The surface this nanobody covers is almost entirely helical, with a cluster of acidic side chains beside a patch of aromatic and other nonpolar ones. It belongs to a nucleoside triphosphate pyrophosphohydrolase from Enterobacterales. Every structure and binding effect described here comes from computation, not experiment.

Target sequence: MTQSTPLQRLLNIMKTLRDPQNGCPWDRKQTFATIAPYTLEETYEVLDAIERQDYADLRDELGDLLFQVVFYAQMGQEQGLFDFDEVCNAISDKLERRHPHIFGDADAAG

Starting nanobody: QVQLQESGGGLVQAGGSLRLSCAASGNIRDNRVIGWYRQAPGKEREFVAAIAWRGFATYADSVKGRFTISRDNAKNTVYLQMNSLKPEDTAVYYCASDYGEYWGQGTQVTVSS

Folding the sequences together gives this model.
């Protein structure tokens, strides 16, 4: 039937890690505040990989950074605040608004 | 692999201070964030504070303003300065590496009335 995309696979892993009964004890106890230091460090690891031009490490560190966003989205969903789709839609809407030459109606009247 | 050694626990009167140390070994990837957790008898282990390699710190609400986490990256050691201690701070204090993969053995902190 329908296969999960890699993104959906990652989202499902995060949901499983935070499962109240069978999830990871550490992951399911985290909060926005307790994850924040990790987000800082993973961001800097991406910058360090870029500076070193280590593109295999860059791929891995981008994964770690992406996981931070997935973590926050899962916690947001658990609290009824937002979910991953809403995060994606918010930035997509913003980017479209900020680039009307690309995504808006170009004025053909000249 | 990471090994963690806590020290500095003990008995102190309410209002007093203690400083805990967590000496970590291992590569930087395993030590990027070091956290302190505590467990009182009959309770679940709870978050106290964490500090990133670059100094960004976060605290549980119950300890904000009283506890300060810091790190000496040259020694790969994290400190928890605990001031204005209360009996409810009594617990075994553990340090843990990134994502809770490795834990120390714990150090007892007892705050008497």
């Amino acid at each position: 039937m329908t296969q999960s995309t890699p993104l959906q696979r990652l989202l499902n892993i995060m949901k499983t890690l935070r499962d109240p009964q069978n999830g990871c004890p550490w992951d399911r106890k985290q909060t926005f505040a307790t994850i924040a230091p990790y987000t800082l460090e993973e961001t800097y690891e991406v910058l360090d990989a870029i500076e070193r031009q280590d593109y295999a490490d860059l791929r891995d560190e981008l994964g770690d950074l992406l996981f931070q966003v997935v973590f926050y989205a899962q916690m947001g969903q658990e609290q009824g605040l937002f979910d991953f789709d809403e995060v994606c839609n918010a930035i997509s809407d913003k980017l479209e608004r900020r680039h009307p030459h690309i995504f808006g109606d170009a004025d053909a009247a000249g | 692999q990471v090994q963690l050694q806590e020290s500095g626990g003990g008995l102190v009167q309410a209002g007093g201070s203690l400083r805990l140390s967590c000496a970590a070994s291992g590569n930087i990837r395993d030590n990027r964030v070091i956290g302190w957790y505590r467990q009182a008898p009959g309770k679940e282990r709870e978050f106290v504070a964490a500090i990133a390699w670059r100094g960004f710190a976060t605290y549980a609400d119950s300890v904000k303003g009283r506890f300060t986490i810091s790190r000496d990256n040259a020694k790969n050691t994290v400190y928890l300065q605990m001031n204005s201690l209360k009996p409810e701070d009594t617990a075994v204090y553990y340090c843990a590496s990134d994502y809770g993969e490795y834990w120390g053995q714990g150090t007892q902190v007892t705050v008497s009335s």

Residues are numbered sequentially along each chain, not by an antibody scheme. The target's acidic cluster includes Glu41, Glu42, Glu45 and Glu61, and its nonpolar patch includes Trp26, Ala36, Pro37, Tyr38 and Leu40. Each candidate mutates the working design, the best nanobody so far, and is compared with it.

## Candidate 1: Arg54Trp

Arg54Trp is predicted to make the nanobody bind the target worse. In CDR2, Arg54 forms a salt bridge and a backbone hydrogen bond with target Glu41 and rests against target Tyr44. Tryptophan could cover an aromatic neighbor but cannot pair with a carboxylate's charge, which may be the cost. The candidate has no reliable placement on the target, and Arg54 stays.

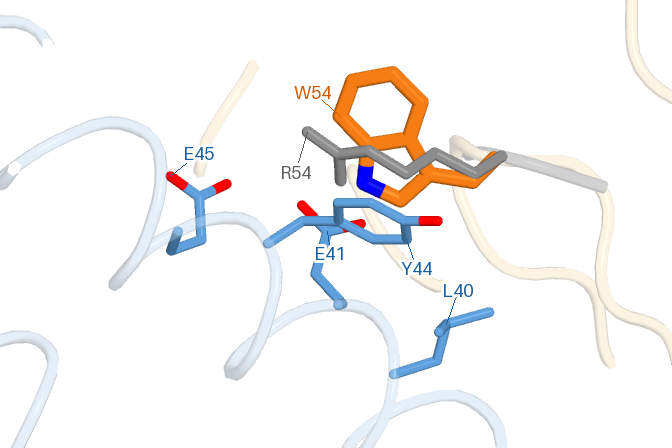
Arg54Trp near target Glu41 and Tyr44, with the old side chain gray, the new one orange and target residues blue. These views use one predicted model apiece and draw its polar contacts as dashes; the discussion ignores those that don't recur across predictions.

## Candidate 2: Arg32Thr and Thr58Ser

What Arg32Thr and Thr58Ser produce is essentially unaltered predicted binding. In CDR1, Arg32 forms salt bridges with target Glu42 and Glu61 and lies against Glu41 and Glu45; threonine keeps only the Glu41 contact. In CDR2, Ser58 preserves the hydrogen bond to the backbone of target Ala33 but, a methyl group short, loses target Pro37. The contacts do not explain why these losses cost so little. Neither mutation is kept.

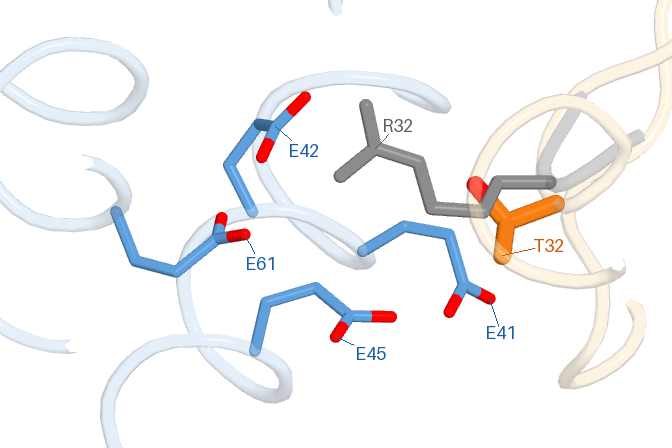
Arg32Thr beside target Glu41, Glu42, Glu45 and Glu61.

## Candidate 3: Arg32Pro

When the Arg32Pro candidate is assessed, it is predicted to bind less strongly than the working design. Its position on the target is uncertain. Proline cannot make arginine's salt bridges, but neither could threonine in the previous candidate, so proline's rigid backbone and missing amide hydrogen are likelier culprits. Arg32 remains.

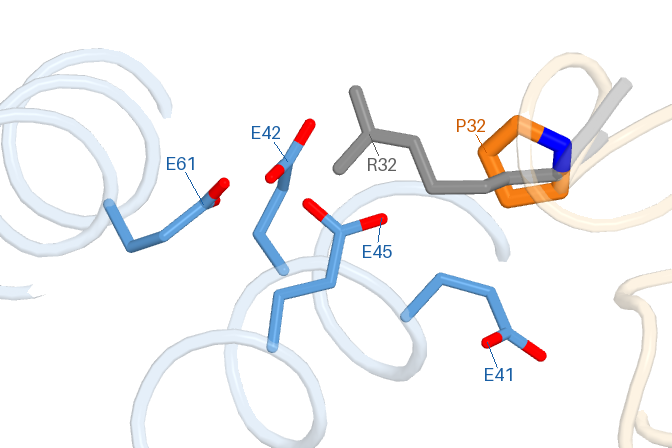
Arg32Pro with target Glu41, Glu42, Glu45 and Glu61.

## Candidate 4: Ala52Trp and Gly100Met

The candidate with Ala52Trp and Gly100Met should, by prediction, bind less tightly than the working design. Ala52 in CDR2 nestles against target Pro37 and Glu41, while Gly100 in CDR3 only grazes target Trp26 and Tyr38. No dependable complex emerges. Tryptophan may be too large for alanine's place, though replacing a flexible glycine could also disturb CDR3. Both are dropped.

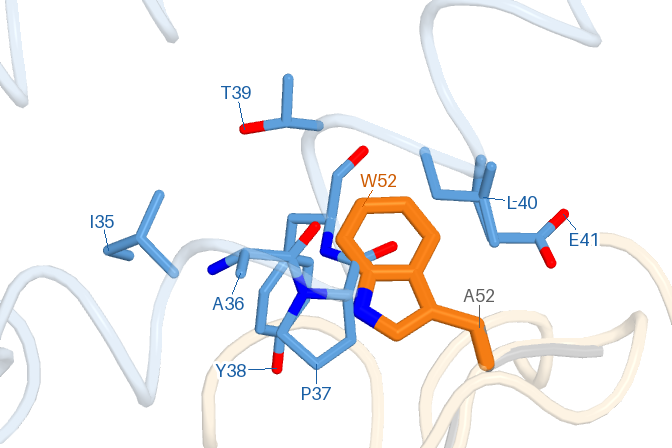
Ala52Trp, laid onto the earlier design's pose, near target Pro37, Tyr38 and Glu41.

## Candidate 5: Tyr99Phe

With Tyr99Phe, predicted binding goes down. Tyr99 in CDR3 lies against target Trp26 and Tyr38, makes a backbone hydrogen bond with Tyr38, and hydrogen-bonds to target Glu42 and Gln68. Phenylalanine removes only the hydroxyl, yet the nanobody can no longer be placed with confidence. This suggests that the site needs the hydroxyl's hydrogen bonds and that a ring alone is not enough. Tyr99 stays.

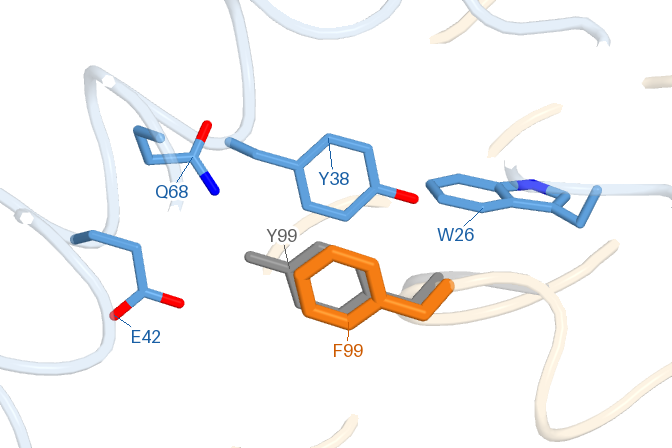
Tyr99Phe among target Trp26, Tyr38, Glu42 and Gln68.

## Candidate 6: Trp53Arg

Trp53Arg makes the nanobody bind far better in the model. Trp53 in CDR2 offers just a backbone hydrogen bond to target Glu41. Arginine keeps that bond and adds salt bridges to target Glu41 and Glu45, while the binder's Arg32 gains its own bridge to Glu45. These glutamates lie about a helical turn apart, so a long, positively charged side chain can reach both, which probably explains the gain. This becomes the working design.

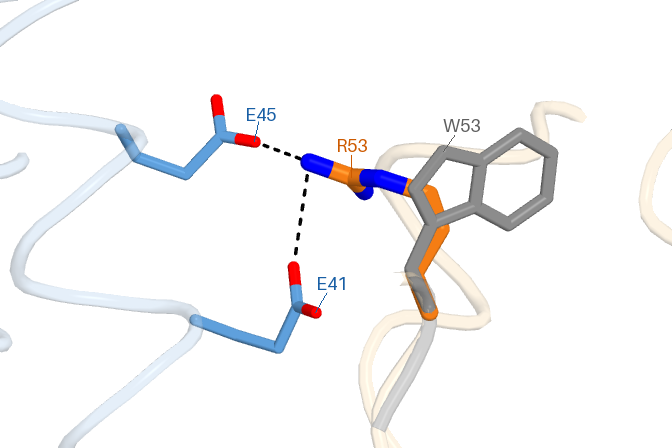
Trp53Arg beside target Glu41 and Glu45.

## Candidate 7: Ala52Leu and Phe56Leu

Together, Ala52Leu and Phe56Leu produce much weaker predicted binding. In the working design, Phe56 of CDR2 covers target Ala36, Pro37 and Leu40, and Ala52 meets Pro37 and Glu41. The double mutant finds no convincing fit. Leucine may crowd position 52, as suspected for tryptophan, or its branched shape may suit position 56 poorly. Neither is carried forward.

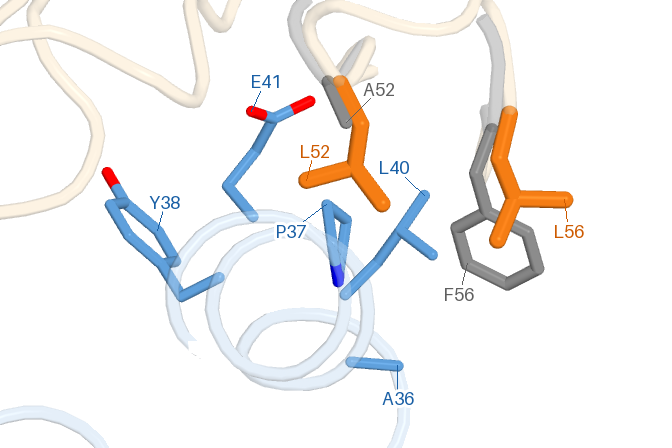
Phe56Leu and Ala52Leu, laid onto the earlier design's pose, near target Ala36, Pro37, Leu40 and Glu41.

## Candidate 8: Thr58Phe and Asp98Phe

The candidate combining Thr58Phe and Asp98Phe is predicted to bind far less strongly than the working design. Thr58 sits against target Pro37, whereas Asp98 in CDR3 merely brushes target Tyr38. The new contacts cannot be modelled reliably. A large ring may not fit between position 58 and the helix, but this pair cannot apportion the blame. Both mutations are discarded.

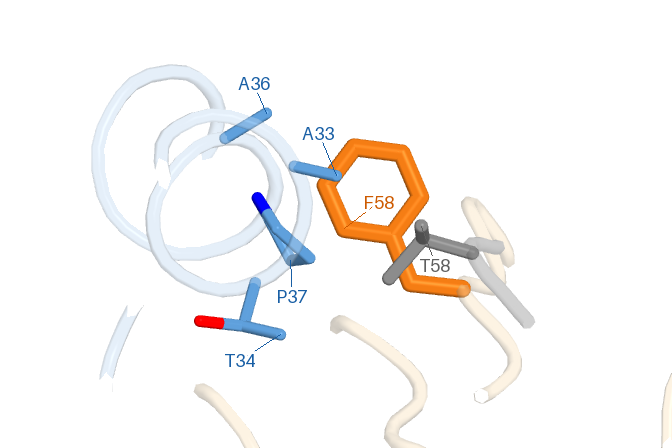
Thr58Phe near target Ala33, Thr34, Ala36 and Pro37.

## Candidate 9: Arg54Lys and Gly100Asp

The Arg54Lys and Gly100Asp candidate is expected to bind much less tightly, and its placement is unresolved. Lysine keeps the charge that Arg54 presents to target Glu41 but lacks the flat guanidinium group, which can share several hydrogen bonds and lie against rings such as target Tyr44. Aspartate replaces a glycine at the edge of target Trp26 and adds negative charge near an acidic surface. Either could be responsible, and neither is kept.

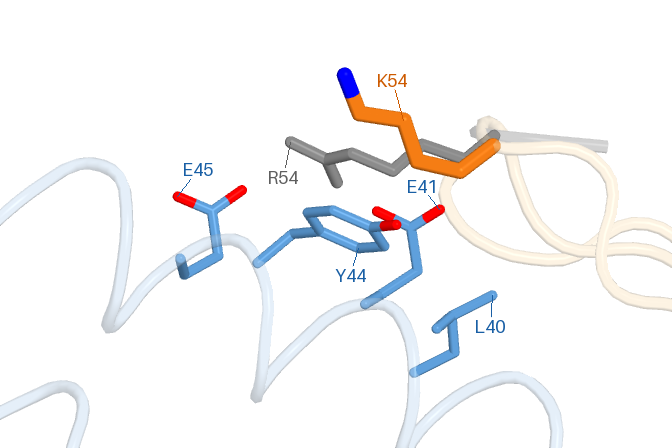
Arg54Lys with target Leu40, Glu41, Tyr44 and Glu45.

## Candidate 10: Arg53Tyr and Thr58Ser

With Arg53Tyr and Thr58Ser, computed binding falls sharply. No trustworthy arrangement is found. Tyrosine cannot form Arg53's salt bridges to target Glu41 and Glu45, and serine lacks the methyl group with which Thr58 apparently reaches target Pro37. Since Ser58 appeared in an earlier, roughly neutral pair, the lost charge is the stronger suspect. The working design stands.

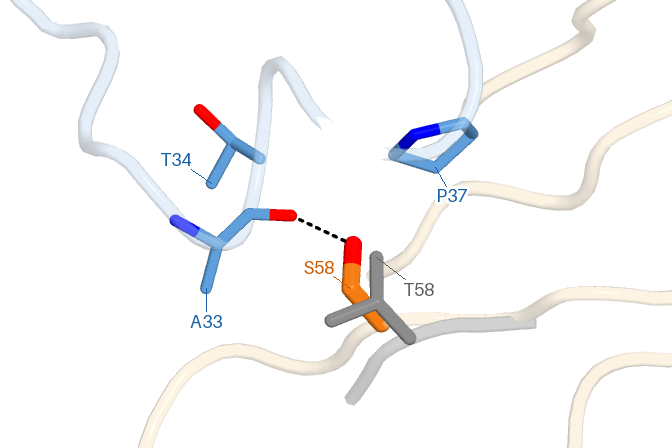
Thr58Ser near target Ala33, Thr34 and Pro37.

## Candidate 11: Phe56Glu

Phe56Glu is predicted to make the nanobody bind worse. Of phenylalanine's partners, target Ala36, Pro37 and Leu40, glutamate retains only Leu40. Elsewhere, the binder's Thr58 loses target Pro37 and its Arg32 loses the salt bridge to target Glu45. A carboxylate is costly to bury against nonpolar residues, and it seems to loosen the wider interface too. Phe56 stays for this round.

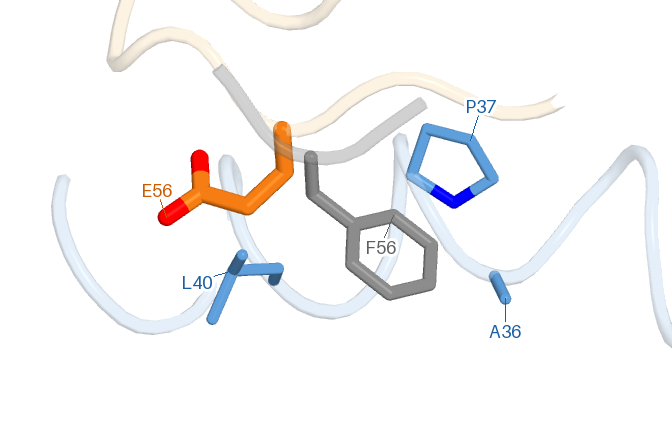
Phe56Glu beside target Ala36, Pro37 and Leu40.

## Candidate 12: Asn31Leu and Asp98Phe

What Asn31Leu and Asp98Phe produce is weaker predicted binding. Position 31 in CDR1 has no lasting target contact with either side chain, and position 98 only skims target Tyr38 before and after. The binder's Arg29 is no longer close to the like-charged target Arg52, which should, if anything, help. The contacts therefore do not account for the result. Both mutations are dropped.

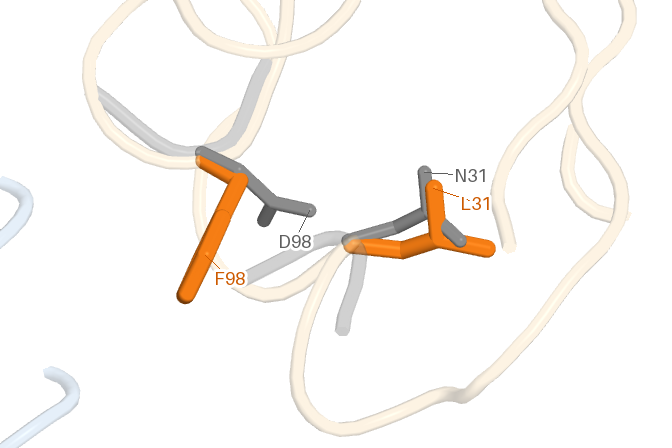
Asp98Phe and Asn31Leu, with no target residue close enough to be drawn.

## Candidate 13: Arg32Lys and Arg53Trp

For the candidate with Arg32Lys and Arg53Trp, the prediction is binding far weaker than the working design's. By now Arg32 forms salt bridges with target Glu42, Glu45, Glu61 and Asp64; lysine keeps only the Glu42 bridge and some packing against Glu41. Trp53 retains the backbone hydrogen bond to target Glu41 but gives up both of its salt bridges. Undoing the earlier gain at position 53 could explain much of the loss, so lysine's share is unclear. Both arginines remain.

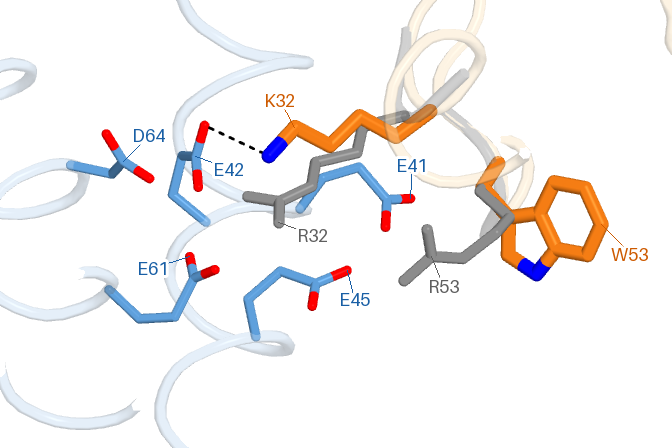
Arg32Lys and Arg53Trp with target Glu41, Glu42, Glu45, Glu61 and Asp64.

## Candidate 14: Phe56Met and Thr58Val

The Phe56Met and Thr58Val candidate should bind more tightly than the working design, according to the model. The partners are unchanged: Met56 covers target Ala36, Pro37 and Leu40, and Val58 meets Pro37, so the contacts alone do not explain the gain. Flexible methionine may follow the helix more closely, and valine swaps threonine's hydroxyl for a methyl that suits a nonpolar neighbor. Neither can be credited separately, and both enter the working design.

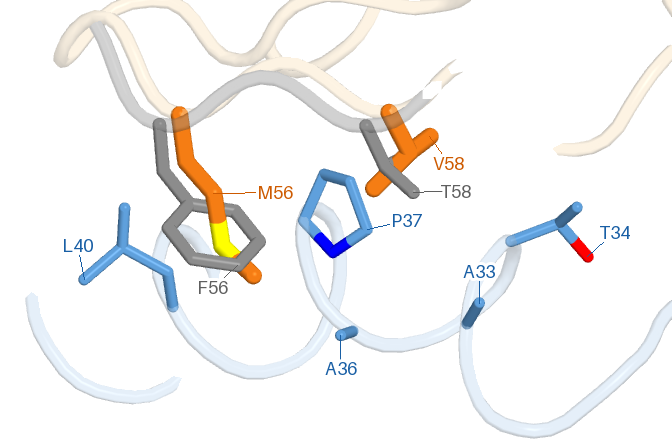
Phe56Met and Thr58Val near target Ala33, Ala36, Pro37 and Leu40.

## Candidate 15: Arg54Leu and Met56Ala

With Arg54Leu and Met56Ala, predicted binding drops steeply. Leucine cannot replace Arg54's salt bridge to target Glu41, and alanine is probably too short to span target Ala36, Pro37 and Leu40 as methionine does. The model settles on no clear complex, and either loss could be the reason. Neither mutation is kept.

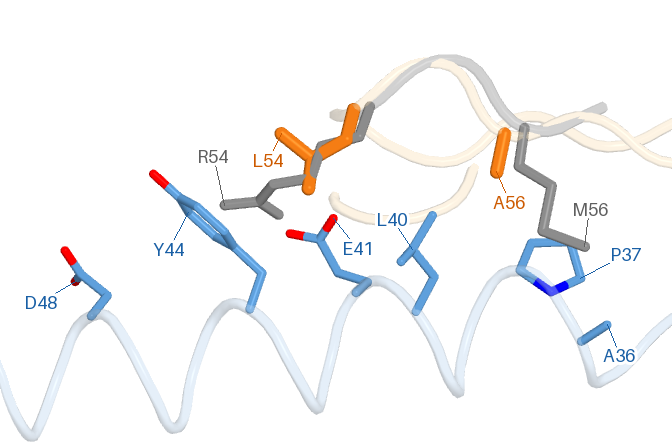
Arg54Leu and Met56Ala near target Ala36, Pro37, Leu40, Glu41 and Tyr44.

## Candidate 16: Val33Glu and Tyr99Gly

Val33Glu and Tyr99Gly make the nanobody bind far worse in the prediction. Val33 in CDR1 rests on target Pro37 and Tyr38, an unpromising place for a charge. Glycine strips away both Tyr99's ring, which meets target Trp26 and Tyr38, and its hydroxyl. Both changes plausibly contribute, and the binding geometry becomes uncertain. The working design is unchanged.

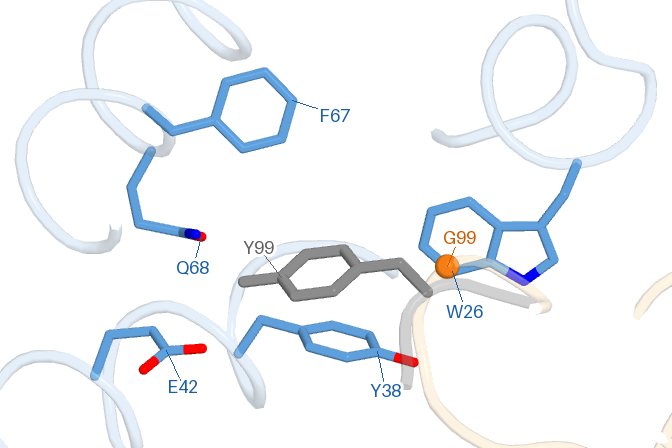
Tyr99Gly, laid onto the earlier design's pose, among target Trp26, Tyr38, Glu42, Phe67 and Gln68.

## Candidate 17: Ala52Ser and Asp98Arg

Ala52Ser and Asp98Arg together produce tighter predicted binding. Serine stays small, keeps alanine's packing against target Pro37 and Glu41, and adds a hydrogen bond to Glu41. Arg98, like the aspartate, hardly meets target Tyr38, but reversing its charge may improve long-range attraction to the acidic surface. Their separate contributions are unknown, and both are carried forward.

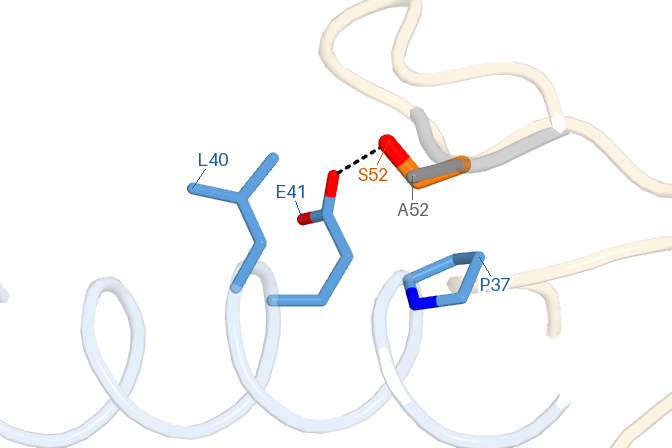
Ala52Ser beside target Pro37, Leu40 and Glu41.

## The resulting design

The best design overall carries Ala52Ser, Trp53Arg, Phe56Met, Thr58Val and Asp98Arg. It is predicted to bind far better than the starting nanobody, with a confidently modelled interface.

Final nanobody: QVQLQESGGGLVQAGGSLRLSCAASGNIRDNRVIGWYRQAPGKEREFVAAISRRGMAVYADSVKGRFTISRDNAKNTVYLQMNSLKPEDTAVYYCASRYGEYWGQGTQVTVSS

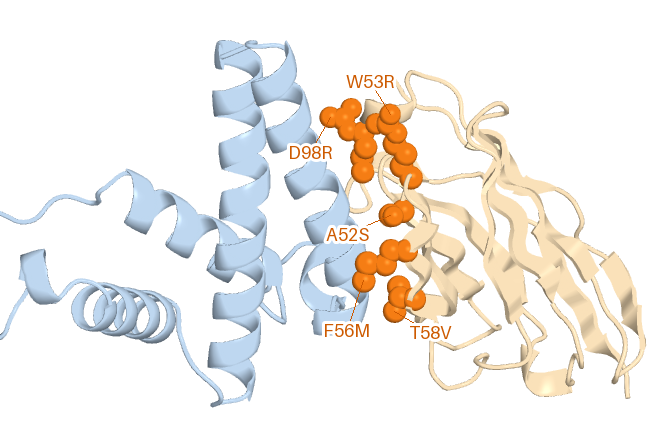
The whole final complex, with the target pale blue, the binder pale orange and side chains that differ from the start as orange spheres.

## What this target wants from a binder

The predictions favor arginine facing the acidic cluster. The clearest case is binder position 53, which pairs with target Glu45 in the final model, followed by position 54 at target Glu41 and Tyr44. The binder's Arg32 and Arg29 extend this network toward target Glu61, although Arg32 was replaceable in one early pair and Arg29 was never varied.

Over target Pro37, the predictions favor closely fitting nonpolar side chains: valine at binder positions 33 and 58 and methionine at 56, with a small residue such as serine at 52. They also favor tyrosine at 99, its ring against target Trp26, Tyr38 and Phe67 and its hydroxyl available to Glu42 and Gln68. The unchanged framework adds support, with binder Tyr37 and Trp103 at target Trp26, Phe47 at target Thr34, and Glu44 at target Lys29.

The predictions argue against losing the arginine at 53 or 54, removing the hydroxyl at 99, and placing proline at 32 or glutamate at 56. Bulky residues at 52 or 58, phenylalanine at 98, glutamate at 33 and replacements for Gly100 also look unfavorable, though that evidence comes only from paired mutations.